# Designing an antibody against a bacterial DUF3969 protein

The target is a bacterial protein of the DUF3969 family. Its site is largely helical and mixes acidic, polar and hydrophobic side chains.

Target sequence: MKISINADDLDQFKFFLNTLLLGGVTALLQKKANIDDIEYLMFGPKSIELLKLIPVEPVYSDLIHQGTEIEDIASLLPGELNNYLESLQEAILHNYQSISLSKQDPVKITLFFDKTEYLVK

Starting antibody Fv: VH: EVQLVESGGGLVQPGGSLRLSCAASGFTHPPLLAHWVRQAPGKGLEWVASINVDSGKTYYADSVKGRFTISADTSKNTAYLQMNSLRAEDTAVYYCARHYAPNLFAYWGQGTLVTVSS VL: DIQMTQSPSSLSASVGDRVTITCRASQSIVRQLAWYQQKPGKAPKLLIYSADYLESGVPSRFSGSRSGTDFTLTISSLQPEDFATYYCQQALIYPLTFGQGTKVEIK

This is the structural model for those sequences.
Amino acid sequence: MKISINADDLDQFKFFLNTLLLGGVTALLQKKANIDDIEYLMFGPKSIELLKLIPVEPVYSDLIHQGTEIEDIASLLPGELNNYLESLQEAILHNYQSISLSKQDPVKITLFFDKTEYLVK
Amino acid sequence: EVQLVESGGGLVQPGGSLRLSCAASGFTHPPLLAHWVRQAPGKGLEWVASINVDSGKTYYADSVKGRFTISADTSKNTAYLQMNSLRAEDTAVYYCARHYAPNLFAYWGQGTLVTVSS
Amino acid sequence: DIQMTQSPSSLSASVGDRVTITCRASQSIVRQLAWYQQKPGKAPKLLIYSADYLESGVPSRFSGSRSGTDFTLTISSLQPEDFATYYCQQALIYPLTFGQGTKVEIK
């Protein structure tokens, strides 16, 4: 199964990405998700590589890069984990002030479901 | 182009006060944290203070805690360092610095010299 | 507080030499270490962050590595513009701390 994300412009893409990052980090802070699952979803080296191809501010790839260290901190410095996650959450929340969505005719972010992979099996 | 410009340095007597400013320009997305780092003549780098510009939370080196106050005015993209009860060992070039990742310093100003001497 | 012990304090080298500078943290900082270059009268320049990631625009002759709490900056082939003082810095825990510096001089 493949899920494709289609955003109409860079600000819609940034809004989606930032909201996804916020959800992941918040789920970790609230102890509602496993670190491995969140890291596989959004904090991998391939996510960093993909973001270099998109003309967004470096803060987004830097946040993903910082997210790749969460497991190491949890295992080696568990007493620092919450402070680290709170720092990431604060940086993600800060990013919303630089994302501009139109108020008069907002273009919604649409999630597409690639049905081709269902049929292959 | 991103620029950080420090100002407010000068000669001051021990026990005196100075206020440093760091004006930022050229950021399309200003970083969450602002930092001050100092360097005494012929010496290494020493972190002084940091501020989270959203929450106002501040962090200080022990050598300056209680005497220095970091602040920010986001409407002016400016960070400040209020330095009170100055001592000879506070003599240094003071740099402001920022990075998108917390606690790193990719953007630096040119530095402003503070001399504390009788 | 985390102390950063940098060695050597100075070294002399020729253009084309391979240069290695080490930095030891007094406790684990995971990979939260940066390297800076500073030339006389100038602000420091970030070279490497997270132990081994090059900052944008930094030449590939610079590299970083980590073994436990020991960190290494390597310049594979020293260039004339690389004669400077180098600092490591831990970014994990307040107070943020730097190594004492390593001056790389022309031989």

Every structure and outcome here reflects a computational model's view of the interface, not an experiment. Residues are numbered sequentially along each chain.

## Heavy-chain p.Leu32Phe/p.Tyr100Glu / light-chain p.Val30Phe

What happens when two aliphatic contact residues become aromatic and a CDR-H3 tyrosine becomes acidic?

Predicted binding is much weaker. Originally, heavy-chain Leu32 rests against target Glu90, Ala91 and His94, heavy-chain Tyr100 against target Pro58 and Val59, and light-chain Val30 against target Asp72 and Ile73. The variant cannot be placed reliably, so crowding and misplaced charge are only possible causes. The starting design stays.

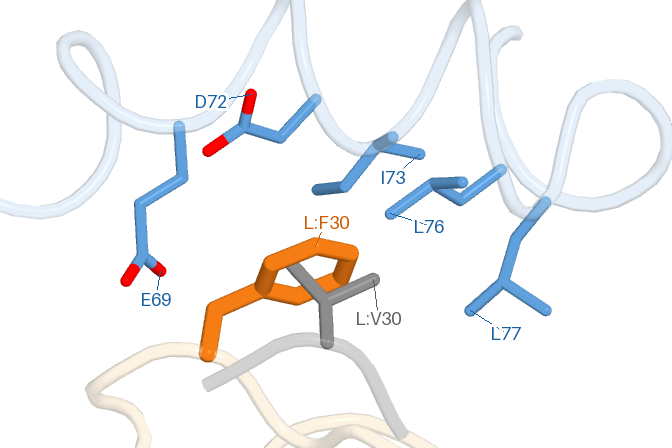
Light-chain p.Val30Phe, old side chain in gray and new in orange, with target Asp72, Ile73 and Leu76 in blue. Only one of the repeated predictions is pictured each time, with dashes for its possible hydrogen bonds; the discussion ignores those that don't recur across predictions.

## Heavy-chain p.Ala101Leu/p.Pro102Glu

How does CDR-H3 respond to a leucine and a glutamate?

This step makes predicted binding far weaker and is discarded. Heavy-chain Ala101 originally grazes target Asp62 and Gln66, and heavy-chain Pro102 grazes target Ser87. No dependable structure emerges, though losing proline's rigidity or adding charge near an acidic surface could contribute.

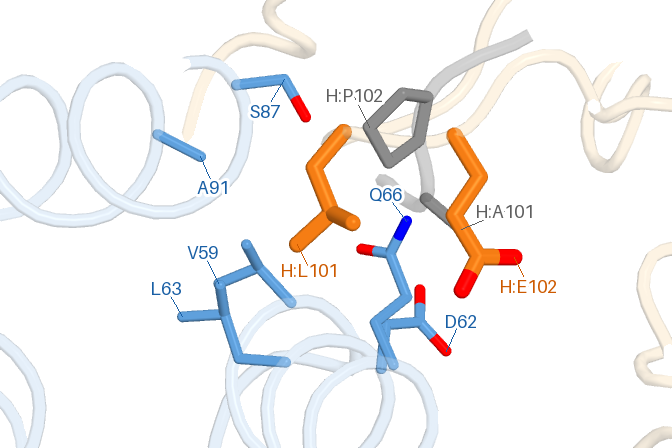
Heavy-chain p.Ala101Leu/p.Pro102Glu with target Asp62, Gln66 and Ser87.

## Heavy-chain p.Ala101Phe/p.Asn103Phe

What do two phenylalanines do in the same loop?

Predicted binding is stronger, and both are carried forward. Heavy-chain Phe101 lies against target Asp62, Leu63, Gln66 and Ala91, while Phe103 brushes target Ser87, where asparagine had no lasting contact. Light-chain Arg31 gains a salt bridge to target Glu69, although light-chain Gln32 loses its hydrogen bonds. The ring at 101 plausibly fills space that alanine left empty, but neither replacement is tested alone.

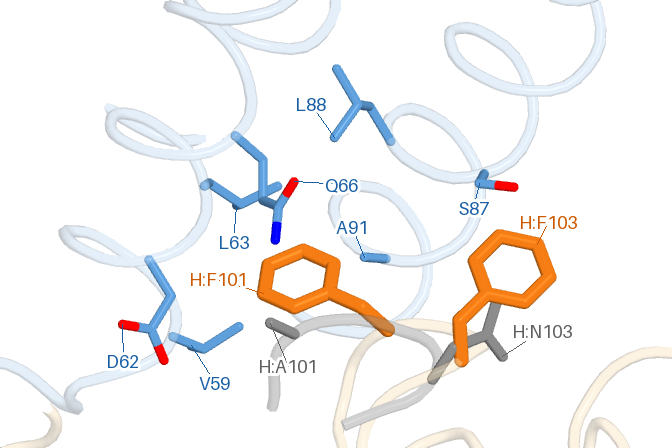
Heavy-chain p.Ala101Phe/p.Asn103Phe with target Asp62, Leu63, Gln66, Ser87 and Ala91.

## Heavy-chain p.Asn52Gln / light-chain p.Ser50Tyr

What follows from enlarging a polar residue in each chain's second CDR?

The pair is predicted to bind much more weakly than the best design so far and is dropped. Light-chain Tyr50 reaches target His65 and hydrogen-bonds to target Gln66, which serine only skimmed. However, heavy-chain Gln52 loses asparagine's hydrogen bond to target Glu90, and heavy-chain Asp54 loses its bond to target Gln97. The longer amide may not fit the spacing, or tyrosine may shift the antibody.

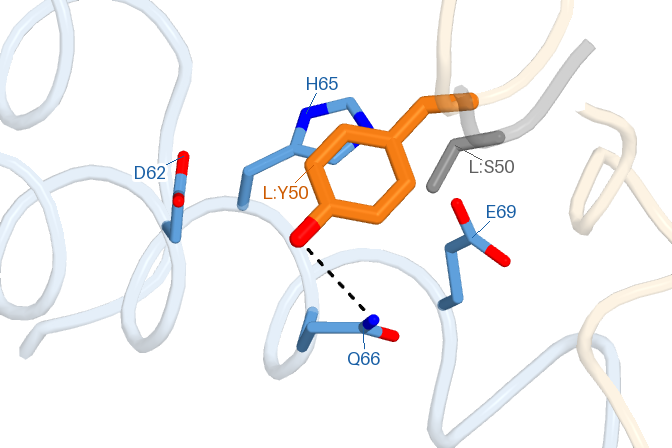
Light-chain p.Ser50Tyr with target His65, Gln66 and Glu69.

## Heavy-chain p.His29Leu/p.Ala106Arg / light-chain p.Tyr53Arg

How do a CDR-H1 leucine and arginines in CDR-H3 and CDR-L2 fare?

Together they strengthen predicted binding, giving a new best design so far. Heavy-chain Arg106 forms a salt bridge with target Asp62, where alanine offered no contact. Light-chain Arg53 keeps tyrosine's contact with target His65 and adds a hydrogen bond. Heavy-chain Leu29 gives up histidine's hydrogen bonds to target Asn95 and Ser98 but sits against target His94, Gln97 and Ser98. Positive charge probably suits this acidic site, though the credit cannot be divided.

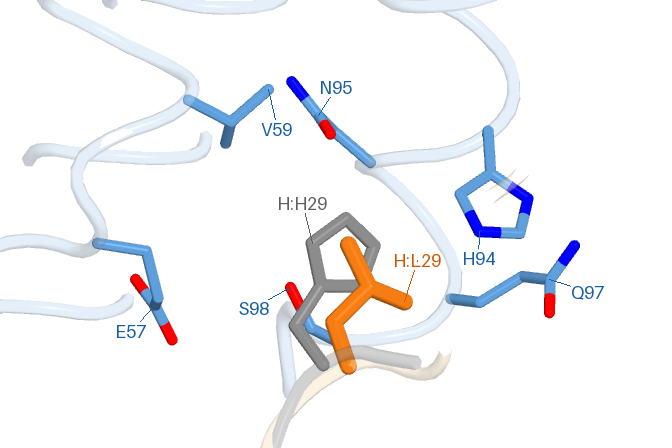
Heavy-chain p.His29Leu with target His94, Asn95, Gln97 and Ser98.

## Heavy-chain p.Leu29Gln/p.Phe101Leu / light-chain p.Arg53Lys

What if three recently acquired residues change again?

Predicted binding is about the same, so nothing is adopted. Heavy-chain Gln29 restores hydrogen bonds to target Asn95 and Ser98. Heavy-chain Leu101 retains target Asp62 and Leu63 but loses Val59 and Ala91, and light-chain Lys53 touches target His65 without a hydrogen bond. Gains and losses may cancel.

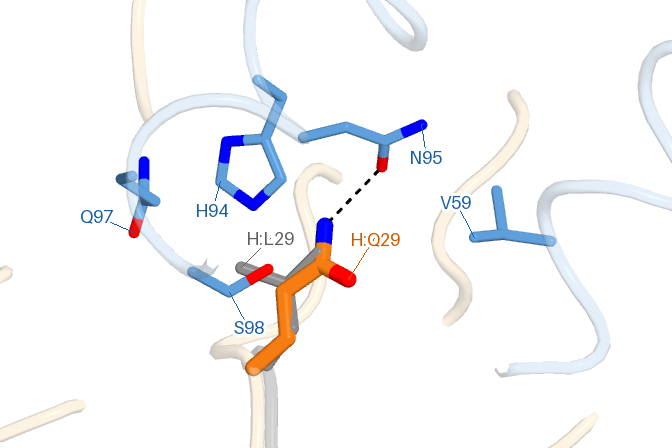
Heavy-chain p.Leu29Gln with target His94, Asn95 and Ser98.

## Heavy-chain p.Leu29Phe / light-chain p.Leu92Met

What comes of exchanging two leucines for other hydrophobic shapes?

Stronger predicted binding results, and both replacements are kept. Heavy-chain Phe29 adds target Asn95 to leucine's contacts. In CDR-L3, light-chain Met92 settles against target Ile73 and Leu77, which leucine only grazed, perhaps because an unbranched chain reaches farther. Heavy-chain Phe101 also shifts from target Val59 and Asp62 toward Gln66, Tyr84 and Ser87, so the gain may have several sources.

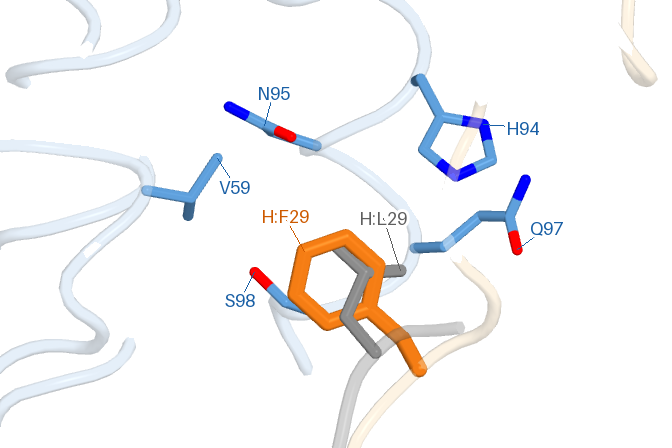
Heavy-chain p.Leu29Phe with target His94, Asn95, Gln97 and Ser98.

## Heavy-chain p.Asn52Glu / light-chain p.Arg31Lys

How does the interface take an acid in CDR-H2 and a different base in CDR-L1?

Binding is predicted to weaken, and neither is retained. Heavy-chain Glu52 trades the hydrogen bond to target Glu90 for a likely repulsion. Light-chain Lys31 still touches target Glu69 but lacks arginine's salt bridge. Either loss could be responsible.

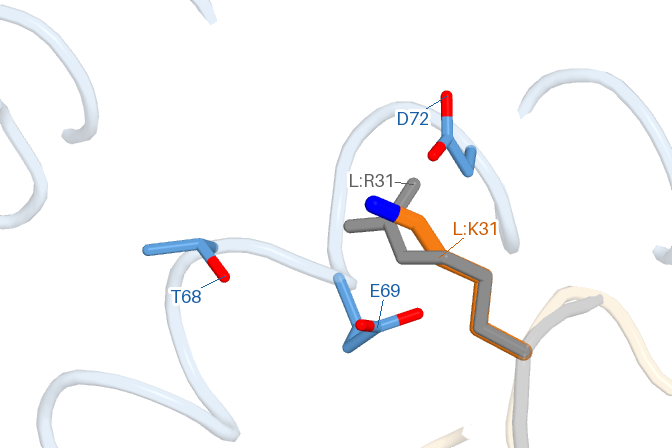
Light-chain p.Arg31Lys with target Thr68, Glu69 and Asp72.

## Heavy-chain p.Pro31Leu/p.Pro102His

What is the effect of replacing prolines in CDR-H1 and CDR-H3?

Predicted binding weakens sharply, so the prolines stay. Heavy-chain His102 hydrogen-bonds to target Gln66 but abandons proline's contact with target Ser87. Heavy-chain position 31 only skims target His94 either way, yet its neighbours Phe29 and Leu32 lose, respectively, packing and a backbone hydrogen bond there. One or both prolines may hold a useful loop shape.

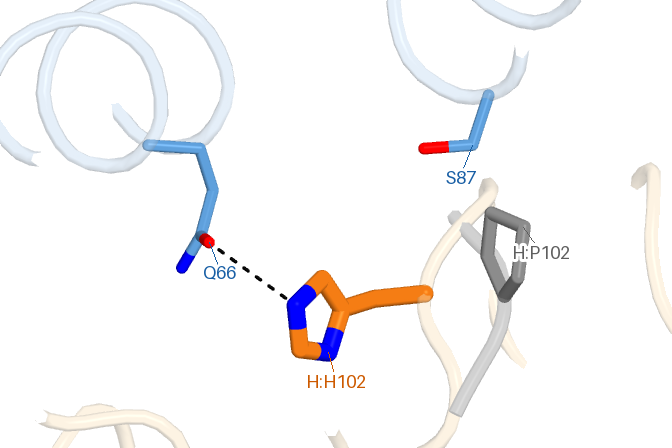
Heavy-chain p.Pro102His with target Gln66 and Ser87.

## Heavy-chain p.Phe29Leu/p.Leu33Tyr

What if CDR-H1 gives up one ring and acquires another?

Predicted binding holds roughly level, and the best design so far stands. Heavy-chain Leu29 covers the same target residues as phenylalanine, and the previously unengaged position 33 now hydrogen-bonds to target Glu90. Heavy-chain Leu32 loses its backbone bond to target His94, possibly offsetting that gain.

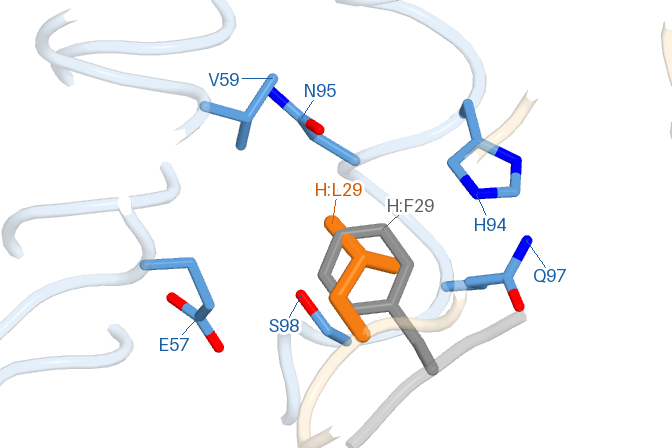
Heavy-chain p.Phe29Leu with target His94, Asn95, Gln97 and Ser98.

## Heavy-chain p.Leu104Tyr / light-chain p.Ser50Glu

What do tyrosine and glutamate bring to two peripheral positions?

They yield weaker predicted binding and are set aside. Heavy-chain Tyr104 just reaches target Gln66, whereas leucine had no stable contact. Light-chain Glu50 hydrogen-bonds to that glutamine but lies near target Glu69, where repulsion may outweigh the bond.

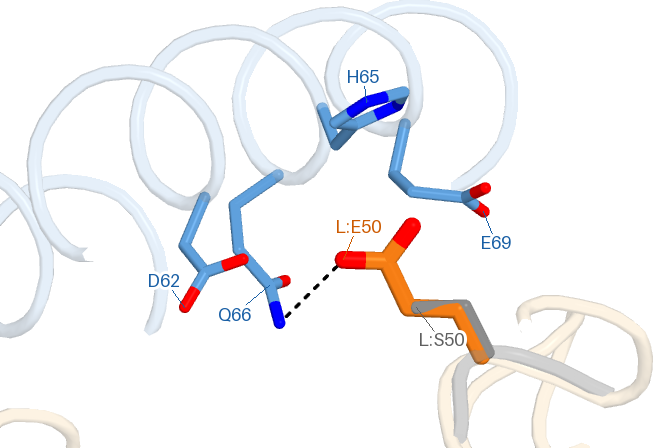
Light-chain p.Ser50Glu with target Gln66 and Glu69.

## Heavy-chain p.Pro102Ala / light-chain p.Ser28Phe

How does trimming a CDR-H3 residue combine with enlarging one in CDR-L1?

The combination is weaker in predicted binding and is not kept. Light-chain Phe28 leans on target Leu77, which serine hardly reached. Heavy-chain Ala102, though, loses target Ser87, and neighbouring Phe101 loses target Tyr84. This again suggests that proline positions the loop.

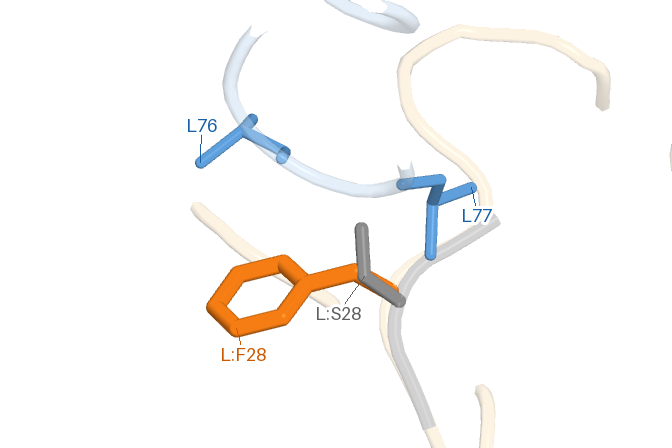
Light-chain p.Ser28Phe with target Leu76 and Leu77.

## Heavy-chain p.Phe29Ser / light-chain p.Met92Leu

What happens with serine in CDR-H1 and the original leucine in CDR-L3?

Predicted binding becomes weaker, leaving the best design so far unchanged. Of phenylalanine's partners, heavy-chain Ser29 keeps only target Ser98. Light-chain Leu92 falls back to glancing contact with target Ile73 and Leu77. Reduced packing at either patch could explain the result.

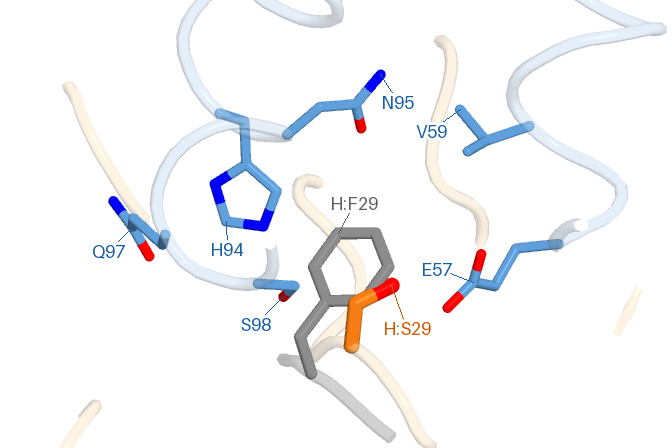
Heavy-chain p.Phe29Ser with target His94, Asn95, Gln97 and Ser98.

## Heavy-chain p.Pro30Gly/p.Pro31Tyr / light-chain p.Asp52Ile

What if the adjacent CDR-H1 prolines change along with a CDR-L2 aspartate?

Weaker binding is predicted, and all three replacements are dropped. The backbone hydrogen bond to target His94 passes from heavy-chain position 30 to 31, while heavy-chain Phe29 leaves target His94, Asn95 and Gln97 for Glu57. Light-chain position 52 makes no lasting contact either way, so a rearranged CDR-H1 seems the likelier cause.

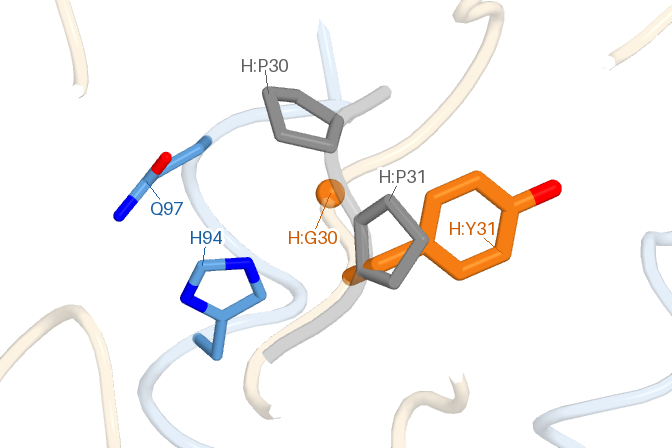
Heavy-chain p.Pro30Gly/p.Pro31Tyr with target His94 and Gln97.

## The resulting design

The overall best comes from step 7 and carries heavy-chain p.His29Phe/p.Ala101Phe/p.Asn103Phe/p.Ala106Arg and light-chain p.Tyr53Arg/p.Leu92Met. Its predicted binding is much stronger than the starting design's, with moderate confidence in the modelled interface.

Its sequence: VH: EVQLVESGGGLVQPGGSLRLSCAASGFTFPPLLAHWVRQAPGKGLEWVASINVDSGKTYYADSVKGRFTISADTSKNTAYLQMNSLRAEDTAVYYCARHYFPFLFRYWGQGTLVTVSS VL: DIQMTQSPSSLSASVGDRVTITCRASQSIVRQLAWYQQKPGKAPKLLIYSADRLESGVPSRFSGSRSGTDFTLTISSLQPEDFATYYCQQAMIYPLTFGQGTKVEIK

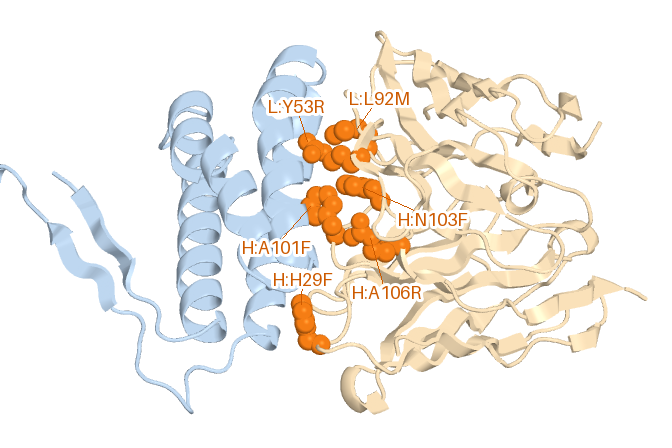
The whole complex, with the target pale blue, the antibody pale orange and side chains that differ from the start as orange spheres.

## What this target wants

The predictions favor hydrophobic packing at three patches. Heavy-chain position 29 suits a sizeable side chain, such as phenylalanine or leucine, against target His94 through Ser98. Heavy-chain Phe101 meets target Gln66, Tyr84, Ser87 and Leu88. Light-chain Val30 and Met92 cover target Ile73 and Leu77.

Around these patches, the favored designs pair heavy-chain Arg106 with target Asp62, light-chain Arg31 with target Glu69, and light-chain Arg53 with target His65. They also keep the short, neutral amide of heavy-chain Asn52 beside target Glu90.

The predictions argue against adding acids near target Glu69 or Glu90, shrinking heavy-chain position 29 to serine, and replacing heavy-chain prolines 30, 31 and 102. Because every step combines replacements, these preferences remain inferences.